Side-chain swaps in a minibinder against a DUF2017 protein

The target was the DUF2017 domain-containing protein from Agrococcus.

Target sequence: MKAWRRDGDGAACAMLPEEADMLANLGRQVLGLHRAVIDHRAAADDPVMGRLYPSAYAADEDAAEFRRLASSDIAADRIRTMARMVADLESALPAEGDEADDAELLIAVDAEGADAWLRSLGEVRLVLHVRTGQDRAELTPGVTDEDIAQLRDVVDWLGFAQGTLLEALE

Starting binder: RRSEEELARRLLEVIKRRGRGFMGLLFYVFFPEFVRKVVEEARELPEEDYEEYFEEFIETDFQEYLEEINSYRR

This is the structural model for those sequences.
Amino acid sequence: MKAWRRDGDGAACAMLPEEADMLANLGRQVLGLHRAVIDHRAAADDPVMGRLYPSAYAADEDAAEFRRLASSDIAADRIRTMARMVADLESALPAEGDEADDAELLIAVDAEGADAWLRSLGEVRLVLHVRTGQDRAELTPGVTDEDIAQLRDVVDWLGFAQGTLLEALE
Amino acid sequence: RRSEEELARRLLEVIKRRGRGFMGLLFYVFFPEFVRKVVEEARELPEEDYEEYFEEFIETDFQEYLEEINSYRR
Repeated sequence: MKAWRRDGDGAACAMLPEEADMLANLGRQVLGLHRAVIDHRAAADDPVMGRLYPSAYAADEDAAEFRRLASSDIAADRIRTMARMVADLESALPAEGDEADDAELLIAVDAEGADAWLRSLGEVRLVLHVRTGQDRAELTPGVTDEDIAQLRDVVDWLGFAQGTLLEALE
Repeated sequence: RRSEEELARRLLEVIKRRGRGFMGLLFYVFFPEFVRKVVEEARELPEEDYEEYFEEFIETDFQEYLEEINSYRR
């Protein structure tokens, strides 16, 4: 992708269709994690839950139980925030069945969209960072060193996207 | 009887082969609890049935899951 640049009160960037599709997929995966919290299906021992919901999943058992029941409002807000980024990406991607080319996609967001993107990129980066730093034999059996290197390149790419967006809005 | 680790590796190989590639790797890494559940169910099957079970999972339950997470606009 090319770095974000200021565009009015918001920002704009350019990215390849495969980059936009990857980020949209990452966003949908994180939505699935938040939805598991709403549906009370999230594993309390999942390391990512302690990072996304530190008061609900990393604290003292009695207080954590109460806060897990209350996390639905937080999860719903995070779903709305991530859904904005996913929708922006889906709007920029070619319609299903259209011939995709290698042309860069132009993505422009207003101030609210830029804020949603900053939060969303941070969440995706956090989840992926946790997943690539975990004990692979216990949580992600069969993931190779090559797979981890590829995922860490994506973490670095997310950091670039987040960092350049933040700089553009300063 | 194969270990959970070996079955999880086999599942990941089937995910990658079915044209999921990097996106399949993302799913596998993001949802380790779901992967464990699928592997635990496969361990109850005869060993000759593991690959067919994983392929059926990818064609049915994995697609159903993707549709569920795409309905985030409720």

All structures and binding effects here were model predictions, and experiments might show something different.

1. One would expect the L12H, F27W, R36L, Y72I mutant to bind far more weakly than the baseline, here the starting binder. It could not be placed reliably on the target. Binder L12 had rested on target G142 and V143, and binder Y72 on target L31, I79 and A83, while binder F27 and R36 had contributed little contact. A polar histidine and a shorter isoleucine may have fitted those nonpolar surfaces poorly, though neither swap was tested alone.

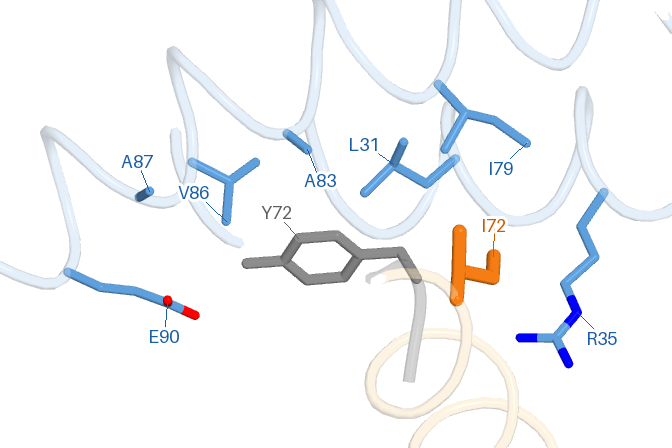
Y72I near target L31, I79 and A83, with the mutant laid onto the earlier pose (old side chain gray, new one orange, target residues blue). Each close-up shows one of several predicted models, with close polar atoms joined by dashes; the discussion ignores those that don't recur across predictions.

2. For L12P, V29I, F30W and R74N together, predicted binding was much lower, with no dependable docking. Binder V29 and F30 had both hydrogen-bonded through their backbones to target R131, and the F30 ring had lain against target L26, Q29, V30, V127 and L128. Larger side chains may have crowded this patch, and proline at binder position 12 could have broken the first helix. Binder R74 had made no lasting contact.

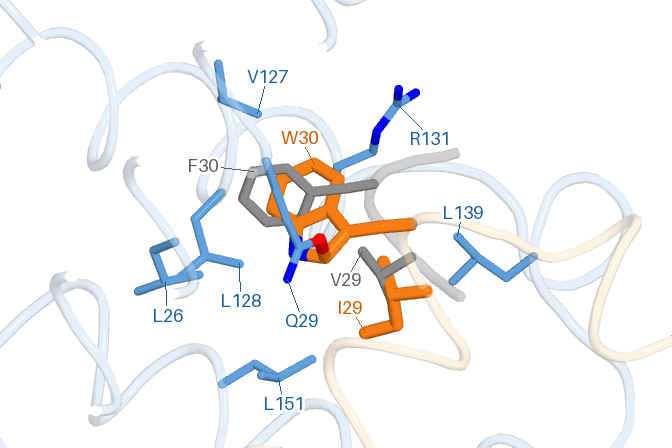
F30W and V29I with target L26, Q29, V127, L128, R131 and L151.

3. The binder received R10L and Y28A, and the computed outcome was a large improvement. Binder Y28 had covered target T140, P141 and V143 and hydrogen-bonded to the P141 backbone, whereas alanine only grazed that loop. Binder E5 gained a hydrogen bond to the target G142 backbone and binder L25 reached target V143, although the salt bridge from binder K16 to target D147 was lost. Removing the ring perhaps let the loop settle against other binder residues. Binder position 10 stayed off the interface, but its share could not be separated. This mutant became the baseline.

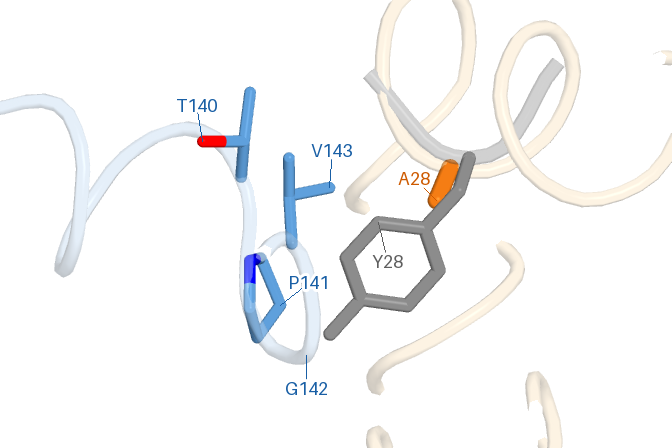
Y28A beside target T140, P141, G142 and V143.

4. Honestly, the L26N, R43A mutant looked like a big step backward in the predictions. No credible bound arrangement emerged. Binder L26 had touched target N25 and Q29, and binder R43 had no regular partner on the target. Either lost nonpolar contact or a change within the binder could have been responsible.

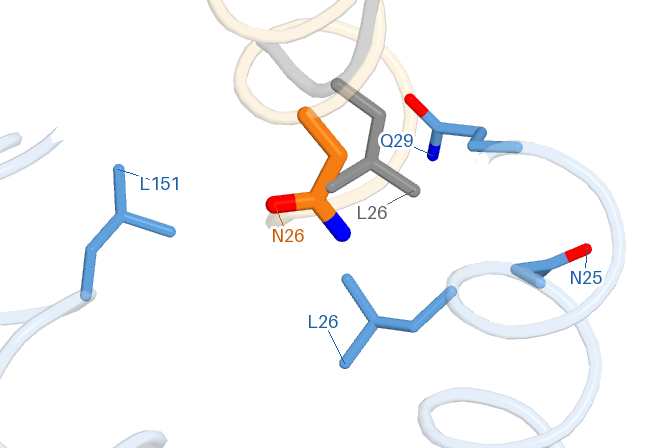
L26N with target N25, L26, Q29 and L151.

5. Introducing A8V and R9K was predicted to lower binding. Binder V8 extended the alanine's contact with target P141 to T140 and G142, and binder K9 still met target G142. However, binder E5 lost its hydrogen bond to that glycine, and binder L12 came away from target G142 and V143. The branched valine may have propped the first helix off the loop.

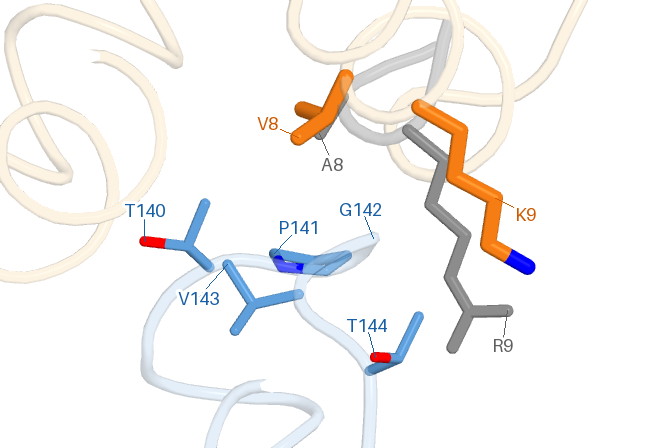
A8V and R9K along target T140 to T144.

6. The E4D, L12K, L25Y, F30Y mutant was expected to bind far more weakly than the baseline, and its position on the target was uncertain. Binder L12 had contacted target G142 and V143, binder L25 target V143, D147 and L151, and binder F30 the patch around target V127 and L128. The swaps brought a charge or a hydroxyl to each of these largely nonpolar sites, a plausible cost. Binder E4 had only skimmed target P141.

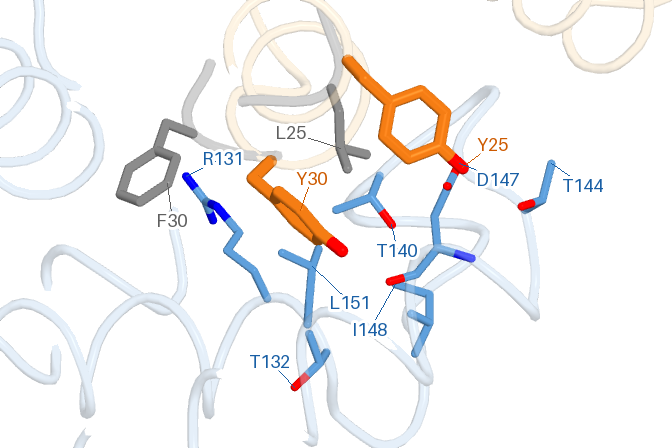
F30Y and L25Y near target R131, D147 and L151, with the mutant laid onto the earlier pose.

7. For V39A with I69L, modelled binding was much lower. Binder I69 had sat against target R28 and Q29, which leucine hardly reached. Binder R36 also lost its hydrogen bond to the target E138 backbone, and binder P32 shifted from target L139 to T140. Isoleucine's shape may have suited the site better, or shrinking binder V39, which lay off the interface, may have loosened the fold.

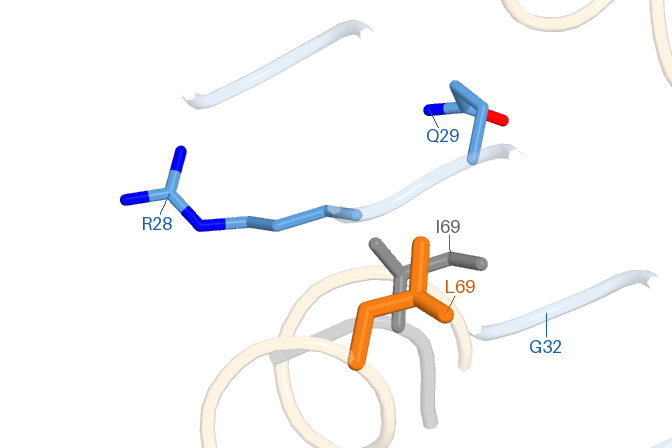
I69L next to target R28, Q29 and G32.

8. F30W and F31W were made together, and the predicted result was a steep decline. The model found no convincing way to seat this mutant. Binder F30 had fitted among target L26, Q29, L33, V127 and L128, with binder F31 alongside on target G32 and L33. Adjacent tryptophans were probably too bulky for that space.

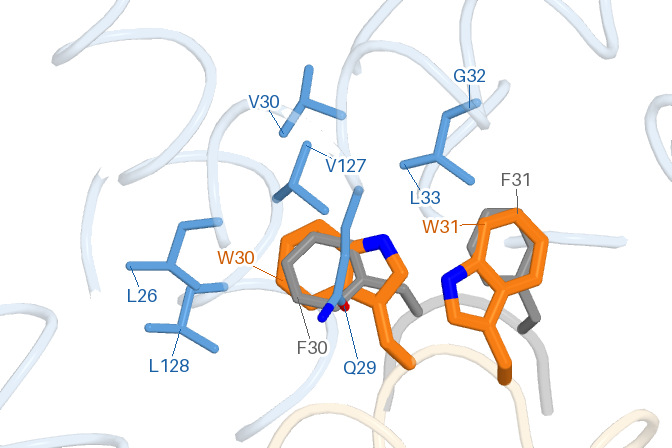
F30W and F31W with target L26, Q29, G32, L33, V127 and L128.

9. The R2K, M23Q mutant looked like an improvement in predicted binding. Binder M23 had brushed target N25 and Q29, but glutamine kept no stable contact, and binder position 2 had none before or after. Binder R9 picked up target T144, while binder L26 let go of target N25. A polar residue may have suited the interface edge, but the contacts did not clearly explain the gain. Both swaps joined the baseline.

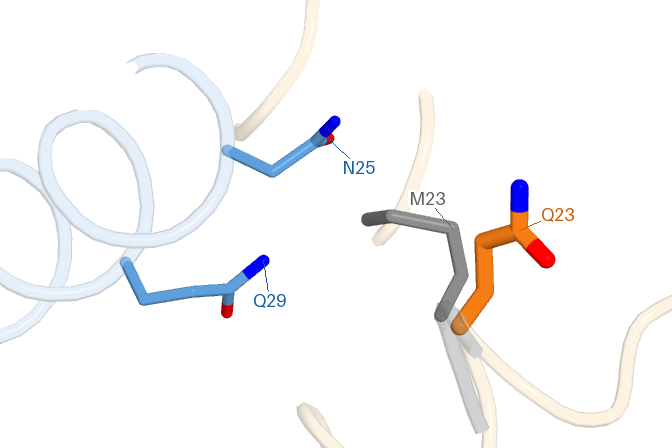
M23Q near target N25 and Q29.

10. Introducing A28K, R36M, Y65I and R74Y lowered predicted binding sharply and left the docking unresolved. Binder R36 had hydrogen-bonded to the target E138 backbone and binder Y65 to target Q29, bonds that methionine and isoleucine side chains could not make. Lysine also returned bulk to binder position 28, beside target T140, P141 and V143. Binder R74 had touched target A87 and bonded to target E90 through its backbone. Any of these swaps could have contributed.

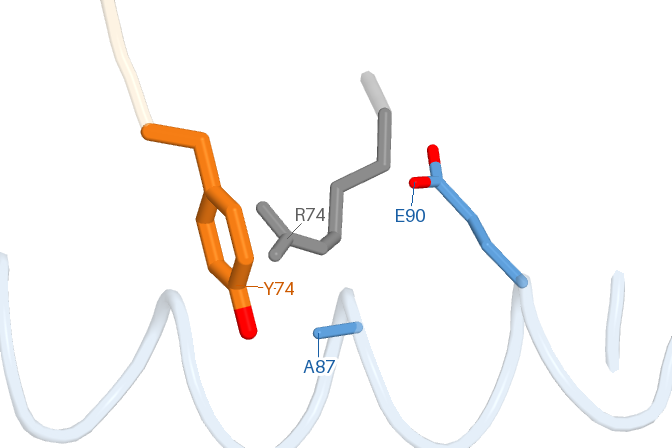
R74Y near target A87 and E90, with the mutant laid onto the earlier pose.

11. One would expect the F30W, E68W mutant to bind far less tightly than the baseline. Binder W30 stayed in the phenylalanine's patch, but it lost target L26, and neither it nor binder V29 kept a backbone hydrogen bond to target R131. Binder W68 traded a salt bridge with target R41 for contact with target G32. New packing by binder F22 evidently did not compensate. The larger ring at position 30 may have displaced the backbone, consistent with mutants 2 and 8.

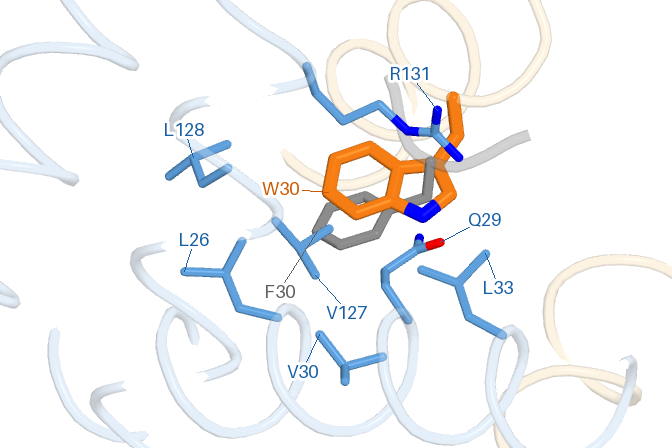
F30W among target L26, Q29, L33, V127, L128 and R131.

12. For E5R, R9K, I69V and Y72F, computed binding was much lower. Binder R5 lacked the glutamate's hydrogen bond to target G142, binder K9 no longer reached target T144, and binder V69 kept target R28 but lost Q29. Binder F72 held target L31 while exchanging R28 and G32 for R35. The salt bridge from binder E68 to target R41 also disappeared. The first and last helices both seemed to have lost some grip.

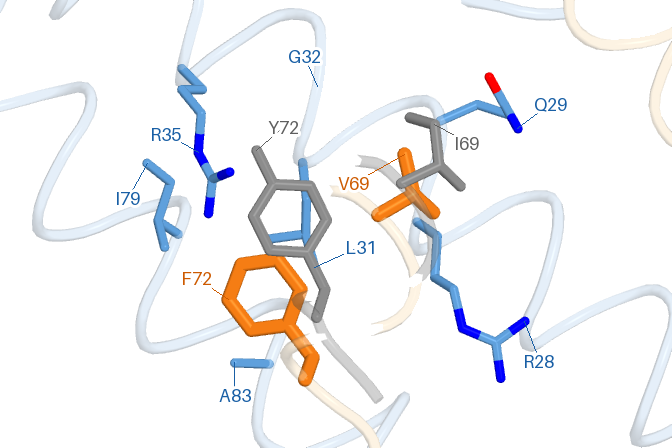
Y72F and I69V with target R28, Q29, L31, G32 and R35.

13. The binder received K16R, R20Y, L26N and F34M, and the modelled outcome was an improvement. Binder N26 touched target Q29 as leucine had, and the other swapped positions made no persistent target contact. Binder F30 lost target L33 and binder R73 lost its salt bridge to target E90, so the contacts did not account for the gain. Asparagine was evidently tolerated here, suggesting that mutant 4 had suffered from R43A or from its different background. All four swaps were carried forward.

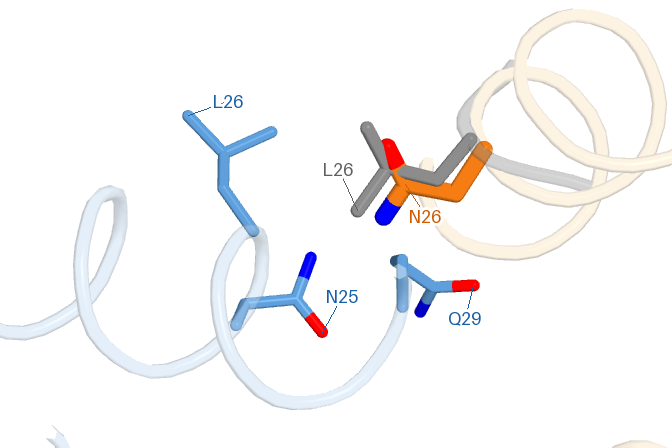
L26N beside target N25, L26 and Q29.

14. Honestly, the L12F, E68D mutant looked like a large step backward for predicted binding. Binder D68 preserved the salt bridge to target R41, and binder R73 regained the one to target E90. Binder F12, however, kept target G142 but lost V143. Binder E5, R9 and V29 also lost their links to target G142, T144 and V143, respectively. The clustering of losses on this loop pointed to the phenylalanine as the likelier cause.

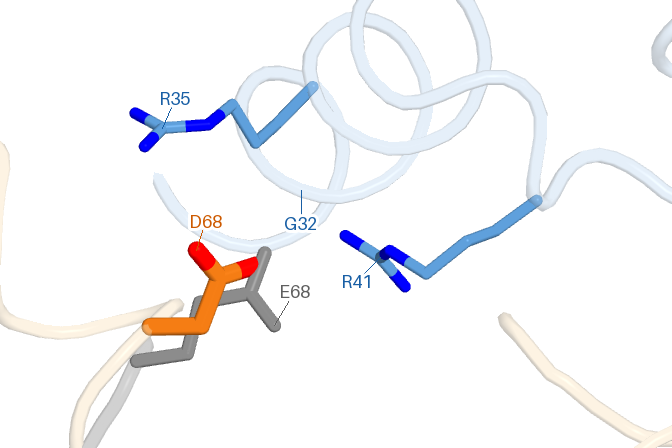
E68D with target G32, R35 and R41.

15. Introducing L12F, L25I, F30L and R73Y was predicted to lower binding greatly, and no trustworthy complex formed. Binder L12 and L25 had shared target V143, binder F30 had occupied the patch at target V127 and L128, and binder R73 had leaned on target R28 despite their like charges. Reshaping several nonpolar contacts at once probably spoiled the fit.

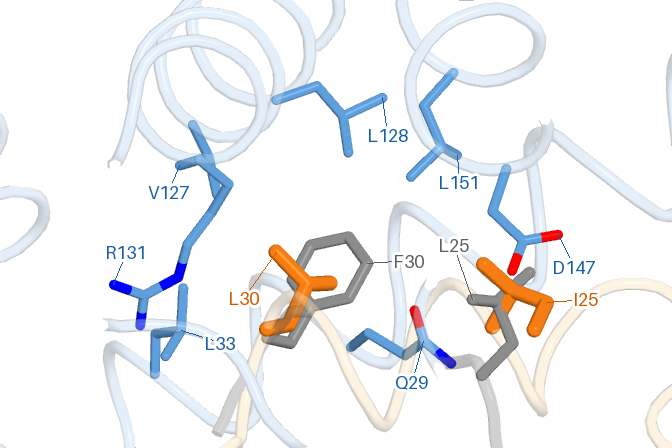
F30L and L25I with target Q29, V127, L128, R131, D147 and L151.

The best design was mutant 13, carrying R2K, R10L, K16R, R20Y, M23Q, L26N, Y28A and F34M. It was predicted to bind far better than the starting binder, through a confidently modelled interface.

Final binder: RKSEEELARLLLEVIRRRGYGFQGLNFAVFFPEMVRKVVEEARELPEEDYEEYFEEFIETDFQEYLEEINSYRR

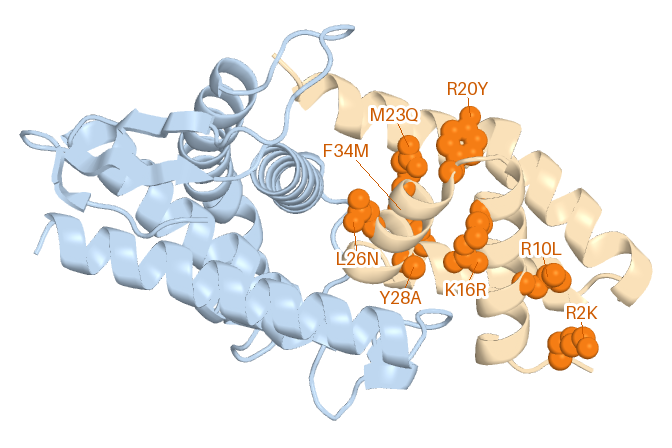
The whole final complex, with the target pale blue, the binder pale orange and side chains that differ from the start as orange spheres.

The predictions favored a binder that held three parts of this target. At the center, they favored phenylalanine at binder position 30 against target L26, Q29, V127 and L128, with the backbones of binder V29 and F30 bonded to target R131 and binder F31 on target G32 and L33. Along the target loop from E138 to T144, they favored small side chains at binder A8 and A28, leucines at binder 12 and 25 against target V143, and hydrogen bonds from binder E5 and R36 to the target backbone. On the target helix bearing R28 and Q29, they favored a hydrogen bond from binder Y65 and packing by binder I69 and Y72, with an acidic residue at binder 68 facing target R41 nearby. Polar amides were acceptable at binder 23 and 26.

The changes to avoid, by these predictions, were replacing binder L12 or F30, adding bulk at binder 8 or 28 beside the loop, and reshaping binder I69. Every mutant combined swaps, so these preferences remained inferences about individual positions.